# Sequence changes in a minibinder against a Bet v I/Major latex protein domain-containing protein

The target was a Bet v I/Major latex protein domain-containing protein from Ranunculaceae.

Target sequence: MGLFGFTMEITSSVSAVRMFNAAVLDGHKLAPKLMPALVVSSLILEGDGGVGTIKQINFTEASQFSFIKERVDVLNKEHLEYKVTVIEGGHIGKKVEWVTNHIKVDSTDNGGCVYKLCCEYKTLSGIEYTEEEVHRAKNGIIVMVKAIEAYLVENPDC

Starting binder sequence: MLPNFKGKFDLFLYTYNGDKDDKDVDLAVIIMPVNSEKDKELLKEITDYVKSKYNVKAFQVITYRR

All structures and effects on binding described here were computed, and are plausible estimates rather than measurements.

1. With G to D at position 18 in place, the binder was predicted to engage the target about as well as the starting design. Neither glycine nor aspartate at this loop position kept a steady contact with the target, so the added negative charge presumably had little to act on. The starting design remained the current lead.

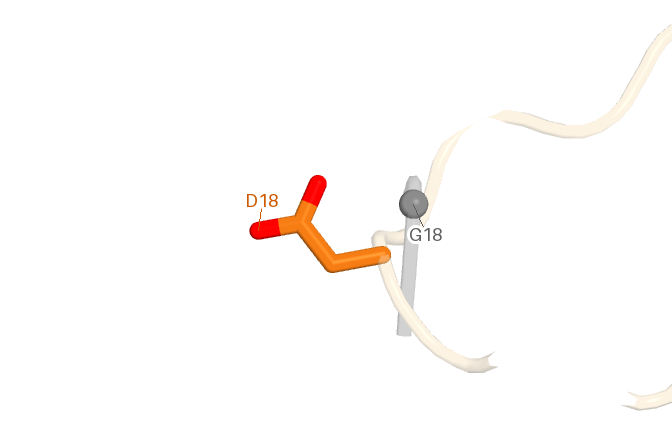
G to D at binder position 18, with the old residue in gray and the new in orange; target residues, otherwise blue, are too distant to be drawn. Each close-up shows one of several predicted models, with close polar atoms joined by dashes; the text counts only contacts that most of the models share.

2. After Y to E at position 14, D to T at position 26 and I to F at position 62, the binder showed a predicted loss in affinity. In the current lead, loop residue Y14 lay against target R136 and N139 and hydrogen-bonded to the latter's backbone. D26, in another loop, grazed target A62, and I62 on the third strand rested on target A147. The variant could not be placed reliably on the target, and the loss could not be assigned to any one change. None was kept.

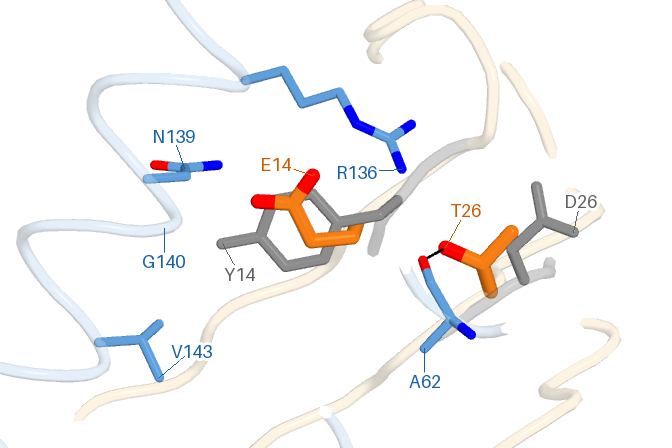
Y to E at position 14 and D to T at position 26, near target A62, R136, N139 and V143.

3. The sequence containing Y to E at position 16, V to W at position 29 and K to Y at position 57 was predicted to bind far more loosely than the current lead. Binder Y16 had reached from its loop to target S63, Q64 and R136, and V29 on the second strand had met target V143, whereas loop residue K57 had no regular partner. No dependable complex emerged. Removing an aromatic surface or crowding the valine's site with tryptophan could each have contributed, and all three changes were dropped.

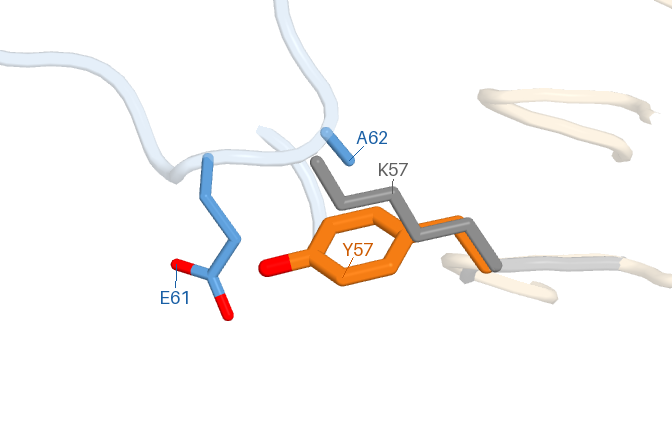
K to Y at position 57, overlaid on the earlier design's pose, with target E61 and A62.

4. The predicted effect of K to I at position 57 was to reduce target engagement relative to the current lead. A flexible, charged side chain gave way to a branched, nonpolar one, and the binder's placement became uncertain. Because the lysine had made no lasting contact with the target, the contacts did not explain this result. Lysine was retained.

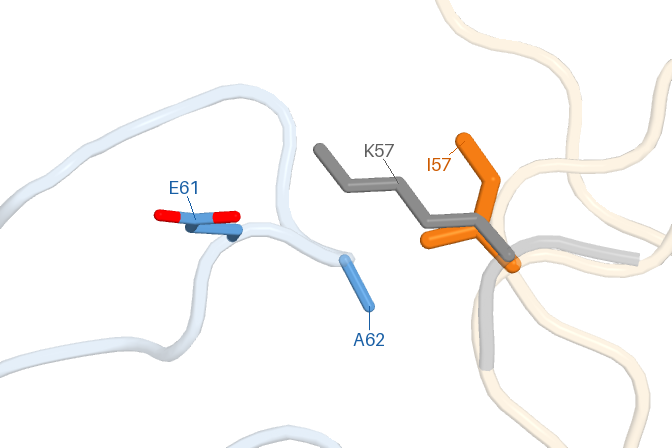
K to I at position 57, beside target E61 and A62.

5. With P to R at position 33 in place, the target was predicted to be engaged better than by the current lead. Neither residue at this second-strand position touched the target consistently, but the interface shifted elsewhere. Binder V29 gained contact with target M35, binder Q60 formed a hydrogen bond to the backbone of target L34, and binder R66 met target V153. Meanwhile, binder D10 lost its salt bridge to target K146, and binder F12 left target N139. Proline restricts the backbone and lacks an amide hydrogen, so replacing it may have let the strand settle differently. This variant became the current lead.

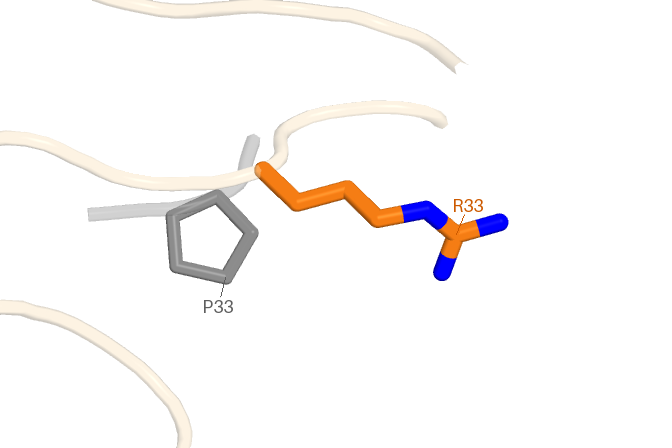
P to R at position 33, with no target residue near enough to be drawn.

6. After Y to L at position 64, the binder showed a large loss in computed affinity. The tyrosine, on the third strand, had lain across A150, V153 and E154 of a target helix, while the leucine variant found no convincing bound arrangement. Leucine is nonpolar but shorter, with neither a flat ring nor a hydroxyl, which suggested that hydrophobic character alone was insufficient on this patch. The change was discarded.

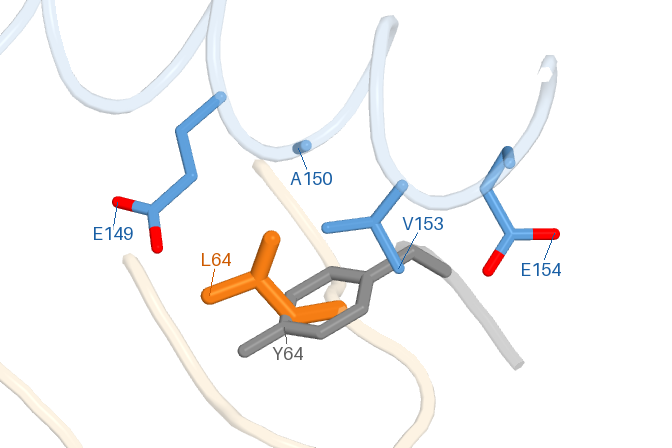
Y to L at position 64, with target E149, A150, V153 and E154.

7. The sequence containing Y to H at position 64 and R to K at positions 65 and 66 was expected to bind much more loosely than the current lead. Binder H64 still met target A150 and E154 but no longer reached V153. In the binder's terminal loop, K65 kept the backbone hydrogen bond to target E154 but lacked the arginine's salt bridge, and K66 touched only target V153, where R66 had also covered E154 and P156. Elsewhere, binder K57 gained contact with target E61, including a hydrogen bond to its backbone, and binder V29 parted from target M35. Together, these seemingly conservative changes appeared to thin the interface at the end of the target helix, and they were not kept.

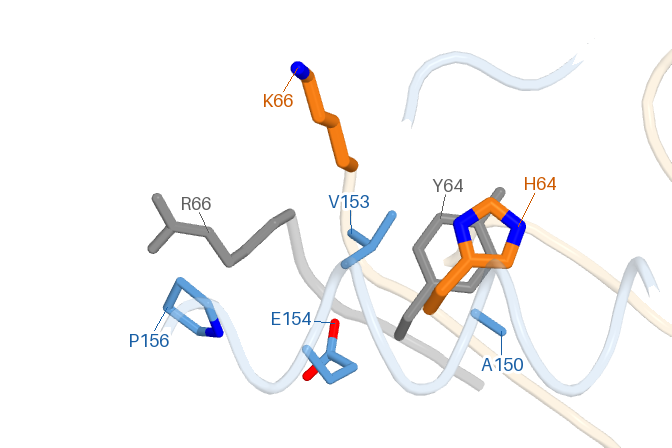
Y to H at position 64 and R to K at position 66, with target A150, V153, E154 and P156.

8. The combined effect of Y to D at position 14, D to F at position 19 and K to S at position 20 was a predicted improvement in target engagement. All three were loop positions. In the current lead, Y14 had lain against target N139, G140 and V143 and hydrogen-bonded to the backbone of N139, whereas D14 only brushed target R136 and N139. Binder F19 grazed target E132 where aspartate had no steady partner, and position 20 stayed out of contact. On the second strand, binder L27 moved from target L38 to A37. Placing an acid near target R136 and removing one near target E132 may have improved the charge balance, although no change was isolated. All three were carried forward.

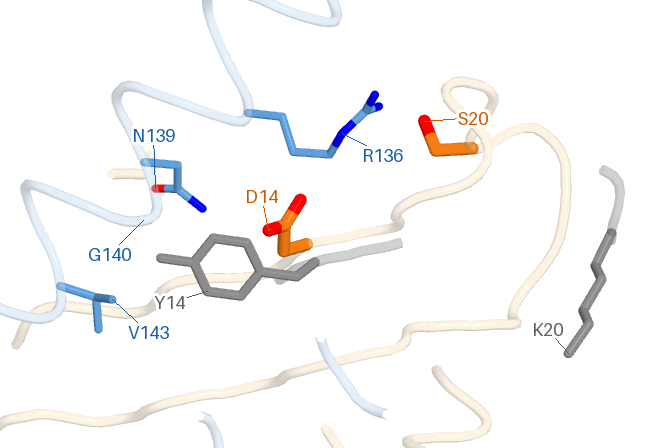
Y to D at position 14 and K to S at position 20, with target R136, N139, G140 and V143.

9. With G to D at position 18 introduced into this new background, the target was predicted to be engaged about as well as by the current lead. Again, neither residue formed a persistent contact. Binder L27 lost its contact with target A62 at no evident cost, and the current lead kept its glycine.

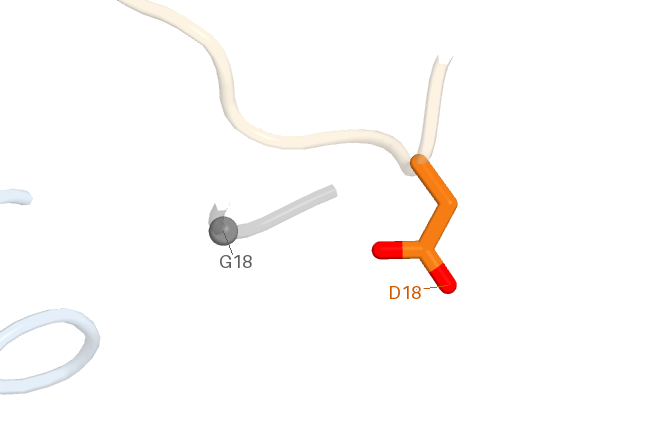
G to D at position 18, with the old binder overlaid on the new pose and no target residue close enough to show.

10. After V to L at position 29, the binder showed a steep fall in modelled affinity. The valine had projected from the second strand onto target M35 and V143, and with leucine the complex could no longer be modelled with confidence. Leucine is one carbon larger and branches farther from the backbone, so it may have crowded a closely fitted site or suited the strand less well. Crowding would also be consistent with the tryptophan variant in trial 3. Valine stayed.

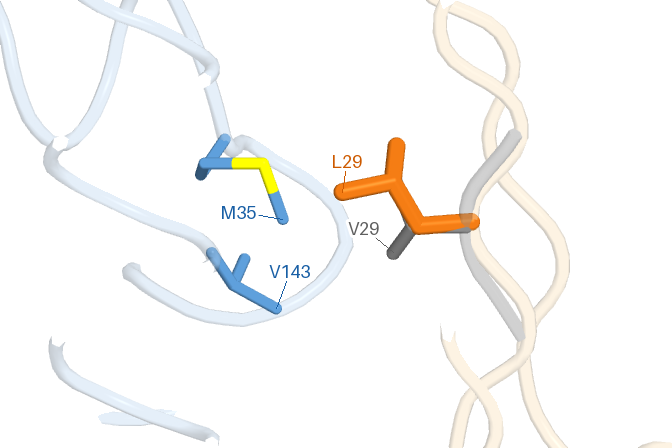
V to L at position 29, with target M35 and V143.

11. The sequence containing G to D at position 18, I to V at position 31 and A to I at position 58 was predicted to bind far more weakly than the current lead. Binder I31 on the second strand had leaned on target K146, and A58 on the third had lightly touched target A37 and A62. The variant's own contacts were uncertain. Since the loop change at position 18 had been neutral alone, the shorter side chain at 31 or the added bulk at 58 was the likelier cause. The set was dropped.

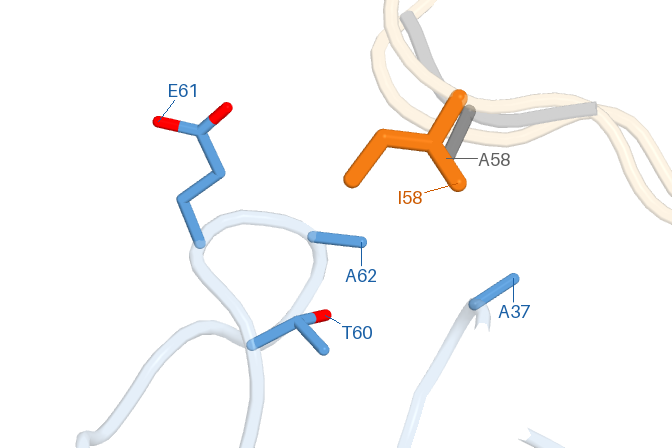
A to I at position 58, with target A37, T60, E61 and A62.

12. The effect of Q to M at position 60, Y to W at position 64 and R to K at position 65 was a large predicted reduction in engagement. On the third strand, Q60 had nestled against target M35, P36 and A37 and hydrogen-bonded to the backbone of L34 and A37. Binder Y64 had covered target A150, V153 and E154, while R65 paired with the last of these. The variant had no well-defined placement. Methionine lacks glutamine's amide, tryptophan is bulkier than tyrosine, and lysine lacks arginine's broad charged group, so any of them could have mattered. None was adopted.

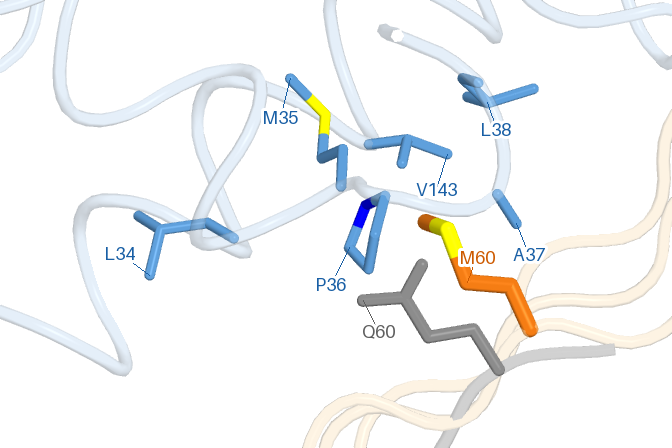
Q to M at position 60, with target L34 through L38 and V143.

13. With D to L at position 26 in place, predicted engagement was comparable to that of the current lead. The aspartate had rested on target A62, while leucine only skimmed target A62 and R136. Binder D14 gained a salt bridge with target R136 and binder L27 regained target L38, but binder Y16 lost target Q64. These shifts may have offset one another, and aspartate was retained in this loop.

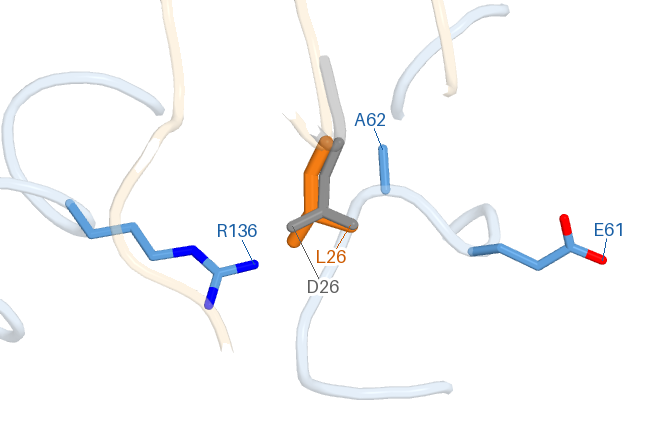
D to L at position 26, with target E61, A62 and R136.

14. After D to S at position 14, F to A at position 19 and Y to P at position 64, the binder showed a large predicted loss in affinity. D14 had made only glancing contact with target R136 and N139, as had F19 with target E132, whereas Y64 had spanned target A150, V153 and E154. No reliable bound structure was obtained. Proline removes the ring and tends to disrupt strands, making it a plausible cause in light of trial 6, though the loop changes could have contributed. The current lead was unchanged.

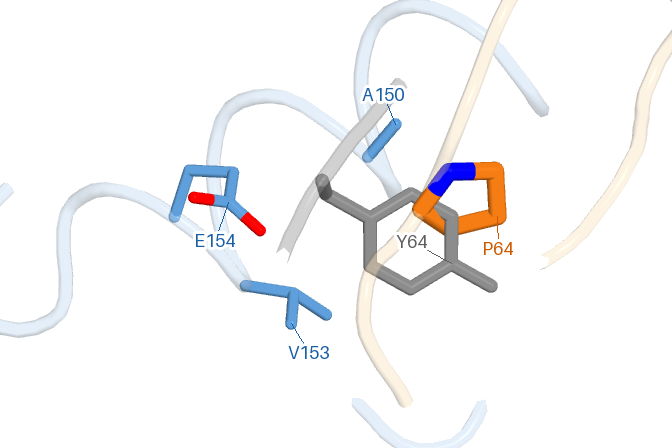
Y to P at position 64, with target A150, V153 and E154.

15. The sequence containing Q to Y at position 60 was computed to bind far more loosely than the current lead. Glutamine had hydrogen-bonded to the backbone of target L34 and A37, where a helix gives way to a loop, and the tyrosine variant could not be positioned with any certainty. Tyrosine can also form hydrogen bonds, but a hydroxyl on a large, rigid ring probably could not reproduce the amide's geometry. The change was not kept.

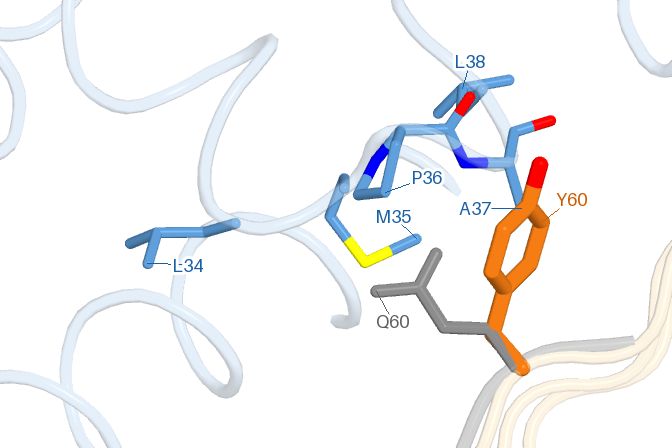
Q to Y at position 60, overlaid on the earlier design's pose, with target L34 through L38.

16. The predicted effect of Q to I at position 60 was a sharp reduction in engagement. Isoleucine favors strands and might seem suited to the nonpolar target residues M35, P36 and A37 that glutamine had touched, yet no trustworthy complex resulted. Its side chain cannot hydrogen-bond, which suggested that the target's polar backbone mattered here despite the nonpolar side chains. Glutamine remained.

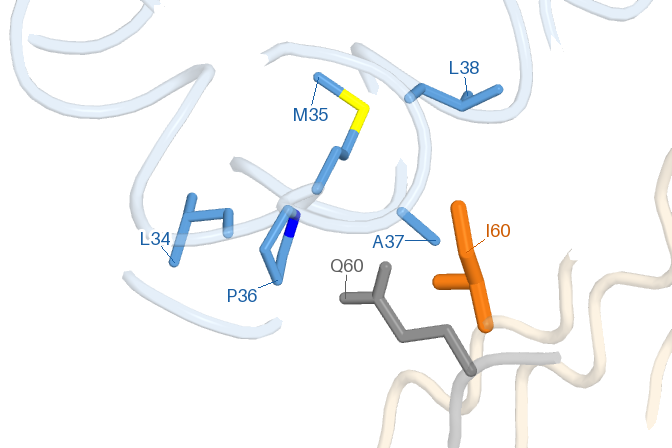
Q to I at position 60, with target L34, M35, P36, A37 and L38.

17. With Q to R at position 60 in place, the target was predicted to be engaged far less well than by the current lead. The binding mode was left unresolved. Arginine is a capable hydrogen-bond donor, but it is longer than glutamine and charged, and its side chain cannot accept such bonds. Together with the other replacements, this implied that reaching the backbone of target L34 and A37 depended on both the size and the chemistry of glutamine. The change was discarded.

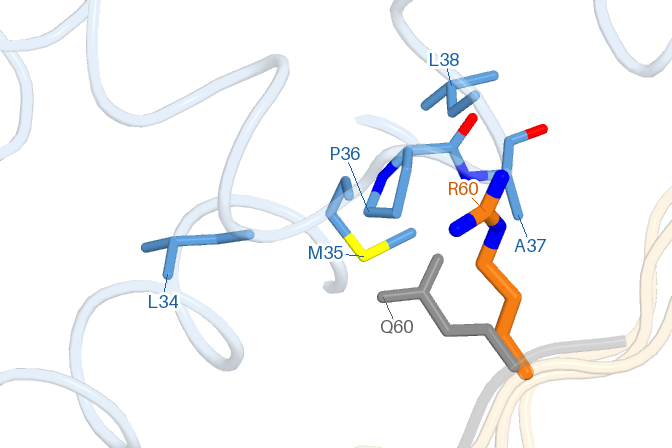
Q to R at position 60, overlaid on the earlier design's pose, with target L34 through L38.

18. After T to A at position 15, the binder showed a predicted gain in affinity over the current lead. The threonine had only brushed target R136, whereas A15 hydrogen-bonded through its own backbone to target H135. The backbone of binder Y16 gained a hydrogen bond to target N139, binder D26 formed a salt bridge with target R136, and binder L27 regained target L38, although Y16 lost target Q64. The smaller side chain may have let the loop settle against the target helix and use its main chain. The change was kept.

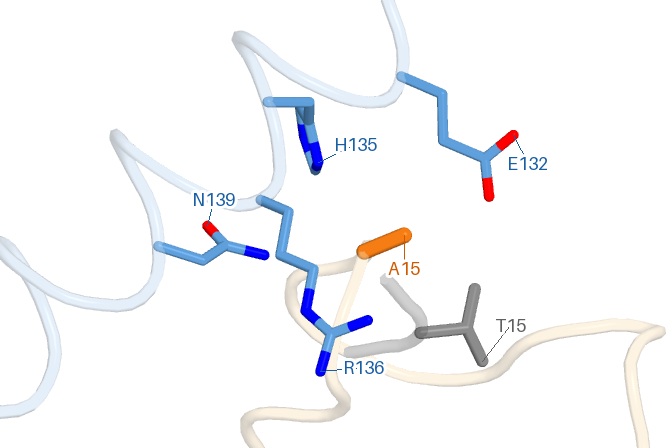
T to A at position 15, with the old binder overlaid on the new pose, beside target E132, H135, R136 and N139.

The best design overall came from trial 18. It carried Y to D at position 14, T to A at position 15, D to F at position 19, K to S at position 20 and P to R at position 33. It was predicted to bind far better than the starting design, and its interface was modelled with confidence.

Final binder sequence: MLPNFKGKFDLFLDAYNGFSDDKDVDLAVIIMRVNSEKDKELLKEITDYVKSKYNVKAFQVITYRR

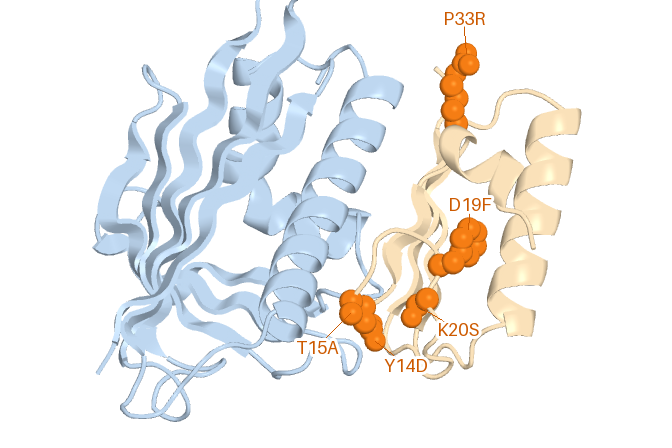
The whole final complex, with the target in pale blue, the binder in pale orange and the side chains that differ from the start as orange spheres.

Against this target, the predictions favored an interface carried by the binder's strands. The clearest preferences were for glutamine at position 60, bonded to the backbone of target L34 and A37, a compact valine at 29 against target V143, and tyrosine at 64 across target A150, V153 and E154. Nonpolar binder residues surrounded these, with F12 on target I142 and V143, L27 on target A37, L38 and A62, I31 on target K146, and I62 on target A147. Arginines at 65 and 66 engaged the region around target E154. None of these supporting positions was varied alone, so their requirements were less certain.

The predicted gains came from outside this core: arginine in place of proline at position 33, a small residue at 15 that accompanied new backbone bonds to target H135 and N139, and the joint loop changes at 14, 19 and 20. Positions 18 and 26 each tolerated a change without benefit. The predictions argued against enlarging binder V29, replacing Q60 or Y64, or making K57 hydrophobic, and against assuming that a chemically similar side chain would serve equally well in the core.